# Shaping a minibinder for Immunity protein 50

The surface we want to cover on Immunity protein 50 runs along the edge of a β-sheet, flanked by loops bearing tryptophans. Our 64-residue minibinder pairs its first strand with that edge and lays its first helix alongside.

Here is the target: MNGPERHNARAKERPALIPRWIDLVRNSDILGTLYSDVPPLESVRLRSFHLNWRGPALTLRIDLPTYPDPDRVPPEWSERGHNTLQLQVQFAAVEDLTVRGWIPAVPVDISLAALPYRRILVRIAESGFGFSFTSSDSLTVGHISSYRMTETGSDDVPHAFVSRLDTRLFTSLPGTHESSFFL

And here is the starting binder: MSDQEKELEELLEKIEKLMNSVRKPELDGASITIEPKPDGVKVSMKGMEKMEKLLKELEEEEKK

The predicted pose of the binder on its target:
Amino acid sequence: MNGPERHNARAKERPALIPRWIDLVRNSDILGTLYSDVPPLESVRLRSFHLNWRGPALTLRIDLPTYPDPDRVPPEWSERGHNTLQLQVQFAAVEDLTVRGWIPAVPVDISLAALPYRRILVRIAESGFGFSFTSSDSLTVGHISSYRMTETGSDDVPHAFVSRLDTRLFTSLPGTHESSFFL
Amino acid sequence: MSDQEKELEELLEKIEKLMNSVRKPELDGASITIEPKPDGVKVSMKGMEKMEKLLKELEEEEKK
């Protein structure tokens, strides 16, 4: 193994990857009820990102790469052919947002790396596309839903929400800016 | 990089500067949403008038 002084400049700036994103999530219990092993953020579909100036906060709406364990979801979901779990991941105290290149609507890998002072670097795959920011290392998840993705990869279909509050909010929320989902 | 991607990147760079330089409550209602699409991106914004005004002020401060 070469020492730190023998790496190129990029290697000196390579922060340690966080092995399990779920360990940063403050409210992870709901995902633990759906998964015996919460999947990594590899091959996720990025449906939207939302920058809210209050905070600032950045929220990613993503489809997880695998569906929950069959015995951990309502049988109704399986009967409806649901095959995709979607959620929102909120990052707080966001800084250093950069976007380079063109984002195709394809699955991406999201990496989290530790930074000093309880910060993280969040990065979405670099091949032809760069999307990154830094944030607090304390994440929140919400708006978890289940649906059947169309053959064209669309999520513009009925969703079943995990939270009863979200179920009520989805039916009672004002028809404003975002199409099917709310932050 | 296409013209659309460059315009988006320039917008996001201005917004990043505003995030780092100004912490203003008047931006509490401002937001931007970006959705990747097969042929592009969909961009939705709220509070654009306040955001545009503050971006102009920030640009003027940077010239000083």
């Amino acid at each position: 193994m070469n020492g730190p002084e023998r790496h190129n400049a990029r290697a000196k700036e390579r922060p340690a990857l966080i092995p399990r994103w779920i360990d940063l999530v403050r409210n992870s219990d709901i995902l633990g009820t759906l998964y015996s092993d919460v999947p990594p953020l590899e091959s996720v579909r990025l449906r939207s990102f939302h920058l809210n100036w209050r905070g600032p906060a950045l929220t990613l709406r993503i489809d997880l790469p695998t569906y929950p364990d069959p015995d951990r979801v309502p049988p109704e979901w399986s009967e409806r052919g649901h095959n995709t779990l979607q959620l929102q991941v909120q990052f707080a105290a966001v800084e250093d947002l950069t976007v380079r290149g063109w984002i195709p609507a394809v699955p991406v890998d999201i990496s989290l790396a530790a930074l000093p002072y309880r910060r993280i670097l969040v990065r979405i795959a670099e091949s032809g596309f760069g999307f990154s920011f830094t944030s607090s290392d304390s994440l929140t998840v919400g708006h978890i839903s289940s649906y059947r993705m169309t053959e064209t990869g669309s999520d513009d279909v009925p969703h079943a929400f995990v939270s009863r509050l979200d179920t009520r909010l989805f039916t009672s929320l004002p028809g404003t800016h975002e199409s099917s989902f709310f932050l | 990089m296409s013209d659309q991607e460059k315009e988006l990147e320039e917008l996001l760079e201005k917004i990043e500067k505003l995030m780092n330089s100004v912490r203003k409550p008047e931006l509490d209602g401002a937001s931007i949403t970006i959705e990747p699409k097969p042929d592009g991106v969909k961009v939705s914004m709220k509070g654009m008038e306040k955001m545009e005004k503050l971006l102009k002020e920030l640009e003027e401060e940077e010239k000083k």

All structures and binding effects here are computed predictions, not measurements. Each round alters the baseline, our best binder so far.

## 1. E5A

Introducing E5A is predicted to leave binding intact. In the binder's first helix, alanine rests against target W102 as glutamate does, so the charge seems dispensable. We keep the starting design.

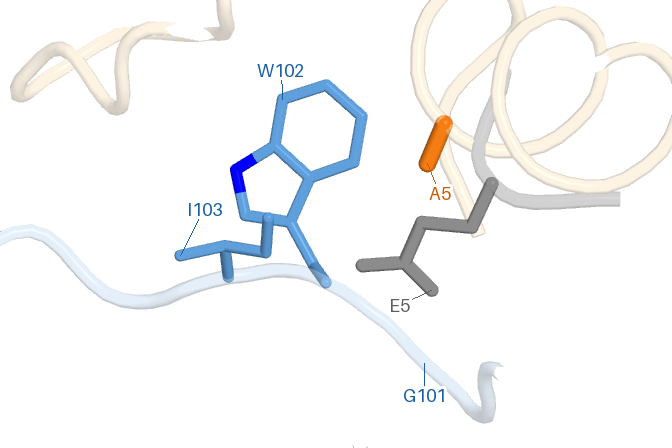
E5A, with the old side chain in gray, the new one in orange, and target G101, W102 and I103 in blue. These views use one predicted model apiece and draw its polar contacts as dashes; only those that persist from model to model count as bonds in the text.

## 2. I32V

The I32V variant is expected to bind far more strongly than the baseline. This first-strand position keeps its backbone hydrogen bond to target L51, but its packing moves from L51 to W53. Binder K24 also gains contact with target P56, and binder D28 forms a salt bridge with target R54.

Valine is one carbon smaller and still suits a strand, perhaps letting the neighboring loop settle closer. This becomes our baseline.

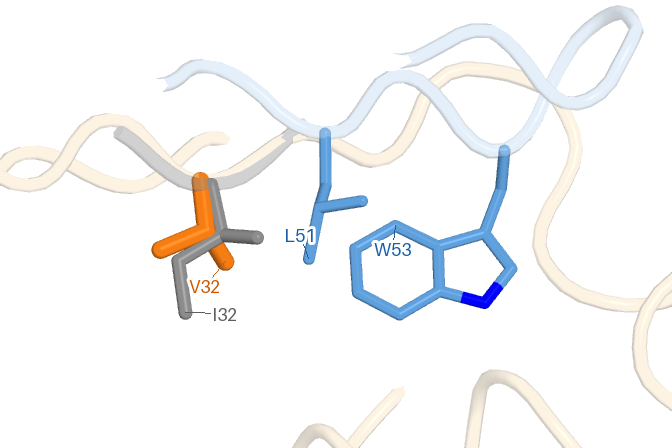
I32V beside target L51 and W53.

## 3. E35T

In the E35T variant, predicted recognition of the target is much poorer. This first-strand residue still touches target S48 but loses its salt bridge to R61, while binder S31 replaces T33 in hydrogen bonding to target H50. The position may need a long, charged side chain that can reach a partner. We discard the substitution.

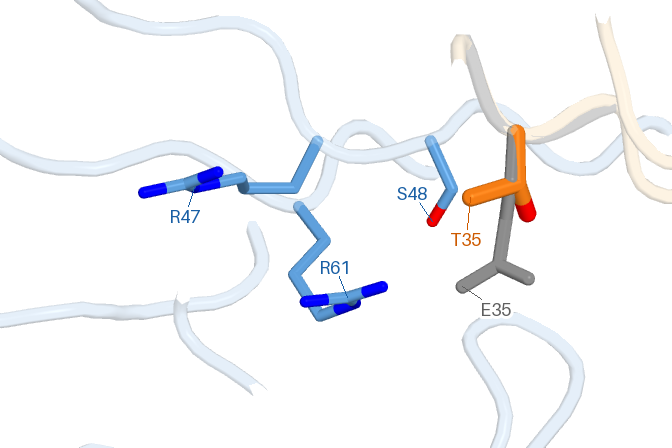
E35T with target R47, S48 and R61.

## 4. P36I

Now look at P36I, where the predicted call is little change in binding. At the end of the first strand, isoleucine retains contact with target I103, adds L46 and, having the amide hydrogen proline lacks, bonds to the R47 backbone. Elsewhere, binder L18 loses its backbone hydrogen bond to target W53, possibly offsetting the gains. The baseline stands.

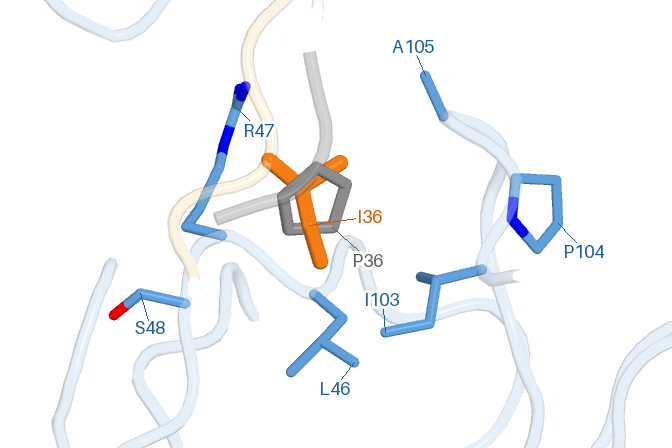
P36I among target L46, R47 and I103.

## 5. A30N

For this binder, A30N is predicted to hinder binding severely. The loop residue keeps its backbone bond to target W53. Binder L18 loses its own, and binder V41 gains contact with target I103. That same loss is tolerated with P36I, so the contacts don't readily explain this drop. We keep alanine.

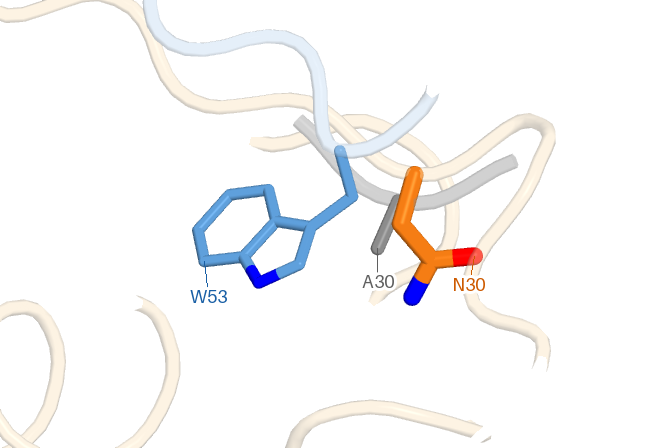
A30N next to target W53.

## 6. D28A/I34V/E35R

Introducing D28A/I34V/E35R raises predicted binding. In the binder's loop, A28 gives up the salt bridge to target R54 and only grazes the surface. On the strand, V34 keeps its backbone pairing and packing with target F49 but lets go of I103. Binder R35 still touches target S48, adds T176, and forms a salt bridge with D155 in place of glutamate's with R61.

The reversed charge may work because it finds a new partner, though we cannot credit any one substitution. All three enter the baseline.

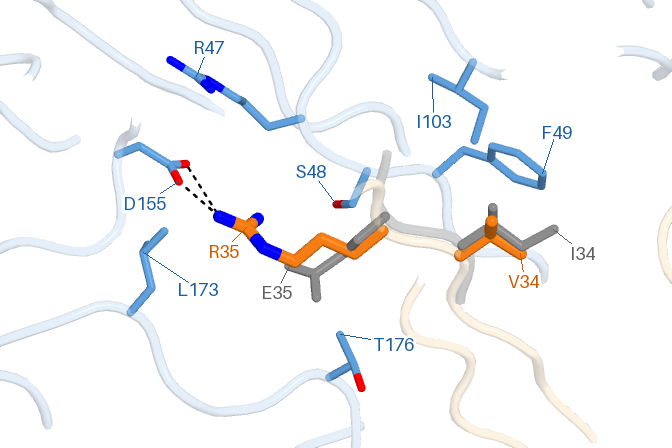
I34V/E35R with target S48, F49, I103, D155 and T176.

## 7. L27E

We expect the L27E variant to bind far more weakly than the baseline. Leucine in this loop lies against target W53, and with glutamate no reliable bound arrangement emerges. A carboxylate is presumably a poor replacement for hydrocarbon against that ring. Leucine stays.

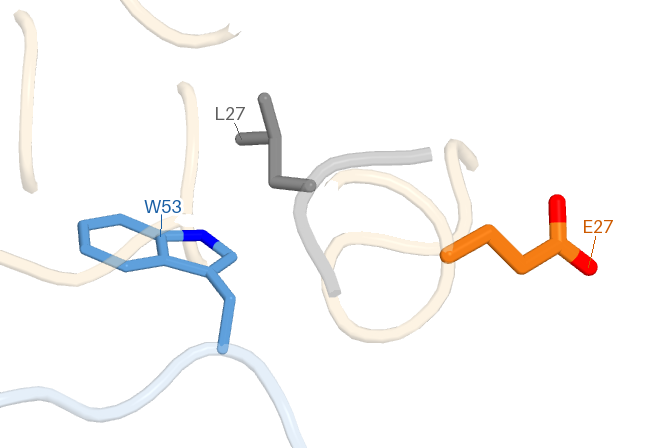
L27E laid onto the earlier design's pose, beside target W53.

## 8. E5N/L18R/R35A

With E5N/L18R/R35A, modelled recognition is much poorer, and the binder cannot be placed with confidence. In the baseline, helix residues E5 and L18 touch target W102 and W53 respectively, while strand residue R35 pairs with target D155. Putting charge at a hydrophobic contact or removing the salt bridge could each hurt, but we cannot separate the effects. We keep none.

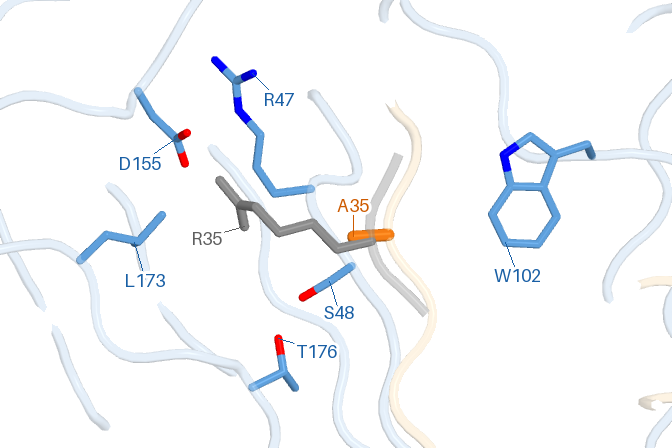
R35A with target S48, D155 and T176.

## 9. L12F

Turning to L12F, the prediction is essentially unchanged binding. In the first helix, phenylalanine keeps leucine's contacts with target V99 and R100 and also reaches F49. There seems to be room for a larger hydrophobic group, with no clear reward. The baseline holds.

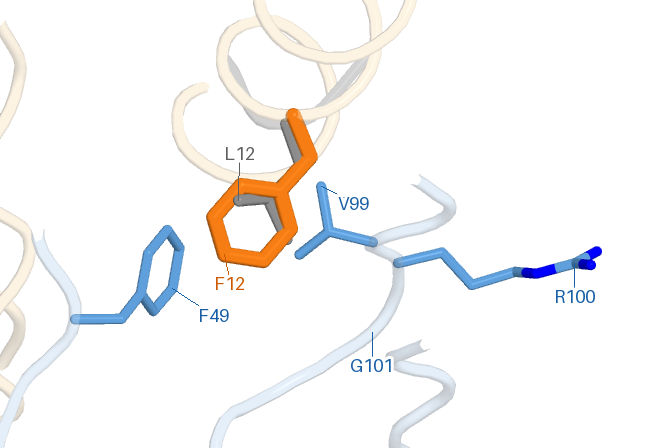
L12F against target F49, V99, R100 and G101.

## 10. A28E

For this binder, A28E is computed to be binding-neutral. Alanine only brushes target W53 and R54, whereas glutamate leans on R54 without forming a salt bridge. Negative charge in this loop position appears optional, and we stay with alanine.

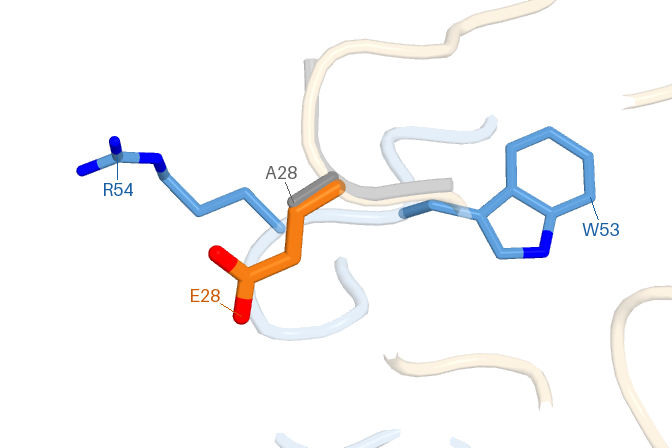
A28E near target W53 and R54.

## 11. L8V

Introducing L8V leaves predicted binding about where it is. Both side chains reach from the first helix to target W102, suggesting that a smaller hydrophobic group suffices. We retain leucine.

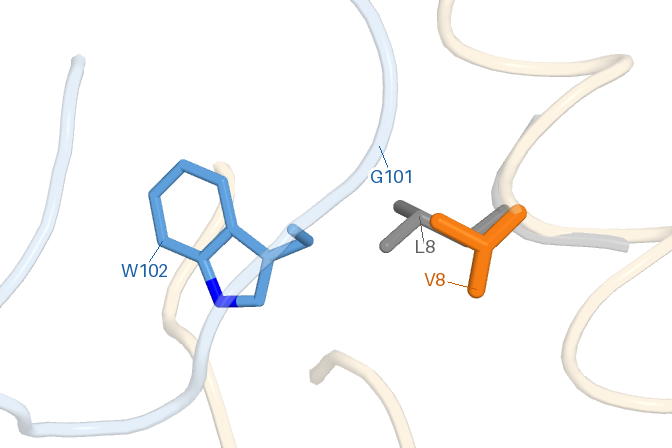
L8V beside target G101 and W102.

## 12. E9Y/L12H/P36I

The E9Y/L12H/P36I variant is expected to bind much more weakly than the baseline. In the helix, Y9 loses glutamate's hydrogen bond to the target G101 backbone and finds no stable partner. Binder H12 leaves target V99 and R100 for G101 and I103. On the strand, I36 adds a backbone bond to target R47, but the binder shifts, losing contacts with target W53 and L97.

Since P36I alone is neutral on an earlier baseline, suspicion falls on the helix substitutions, without singling out either. We discard the set.

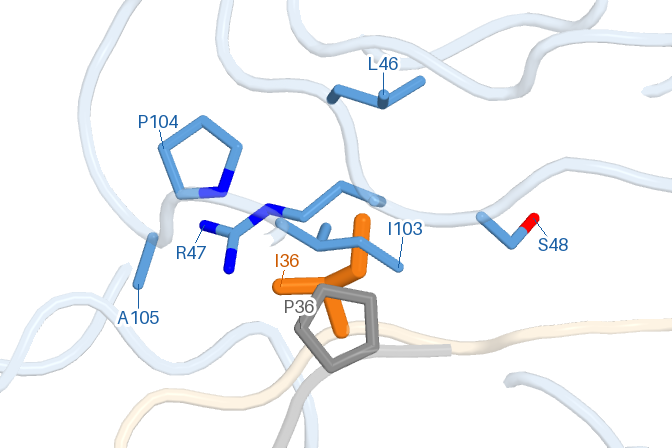
P36I with target L46, R47, I103 and A105.

## 13. S44K

In the S44K variant, predicted recognition is intact. Serine, on the second strand, touches target T176 and hydrogen bonds to the H177 backbone; lysine makes no lasting contact. Those interactions apparently contribute little. The baseline is unchanged.

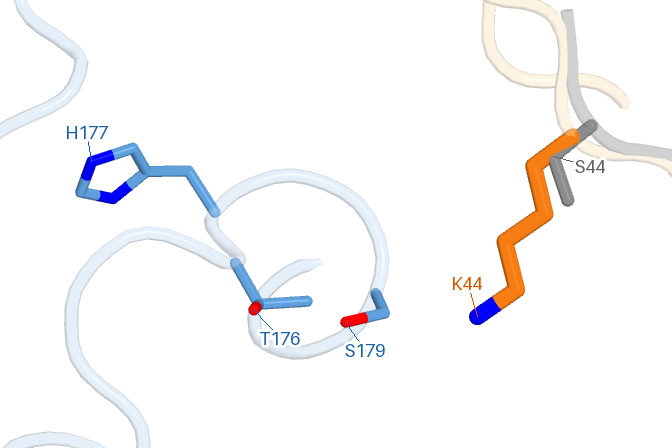
S44K near target T176, H177 and S179.

## 14. E16R

Consider E16R, where the predicted call is sharply reduced binding. This helix position keeps its contact with target T98 and adds L97. However, binder L12, L18 and K24 lose interactions with target R100, W53 and P56, respectively. A longer, positive side chain may disturb how the helix sits. We keep glutamate.

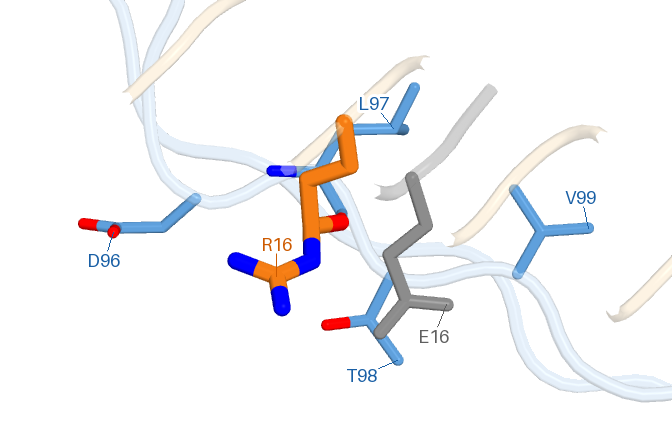
E16R alongside target D96, L97, T98 and V99.

## 15. L8V/L12F/P36I

For this binder, L8V/L12F/P36I is predicted to be binding-neutral. In the helix, V8 still meets target W102, and F12 adds target F49 and I103. On the strand, I36 adds target L46 and the backbone bond to R47. Each substitution is neutral alone, and together their extra contacts bring no clear advantage. The baseline remains.

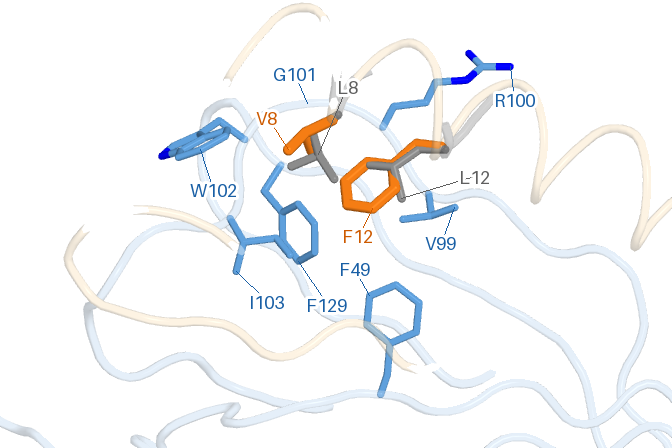
L8V/L12F with target F49, V99, R100, W102 and I103.

## 16. L27F/G29D/V32Y

Introducing L27F/G29D/V32Y greatly lowers predicted binding, leaving no trustworthy pose. In the baseline, loop residue L27 and strand residue V32 both contact target W53, while binder G29 skims target R54. The aromatic replacements may crowd the tryptophan, and losing glycine may strain the loop, but their shares are unknown. None is kept.

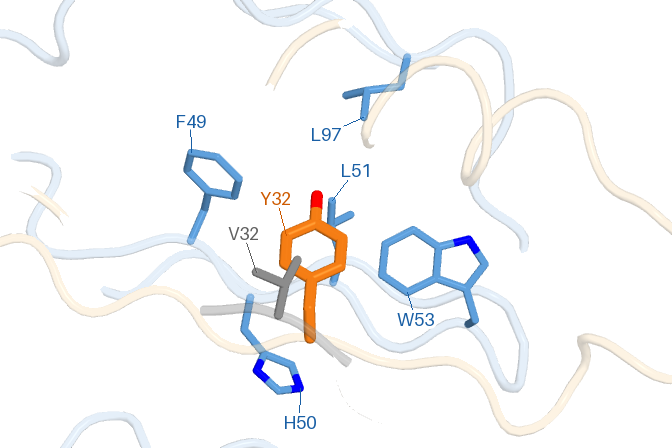
V32Y laid onto the earlier design's pose, among target F49, L51, W53 and L97.

## What this target wants

Our best design comes from round 6 and carries D28A/I32V/I34V/E35R. It has a confidently modelled interface and is predicted to bind far better than the start.

Its sequence is: MSDQEKELEELLEKIEKLMNSVRKPELAGASVTVRPKPDGVKVSMKGMEKMEKLLKELEEEEKK

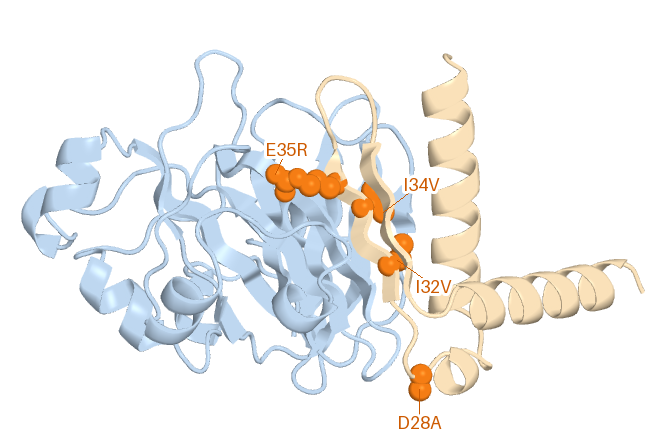
The final complex, with the target in pale blue, the binder in pale orange, and side chains that differ from the start as orange spheres.

The predictions favor backbone pairing of binder A30, V32 and V34 with target W53, L51 and F49. Around W53, they favor hydrophobic side chains at binder positions 18, 19 and 27, alanine at 30, and compact valine at 32, the clearest single gain. Position 35 appears to want a long, charged side chain with a salt-bridge partner.

Along the binder's helix, the predictions accept different hydrophobic sizes at 8 and 12, and favor keeping glutamate at 16 and possibly 9. They argue against glutamate at 27, asparagine at 30, threonine at 35, arginine at 16 and, less certainly, added bulk around target W53.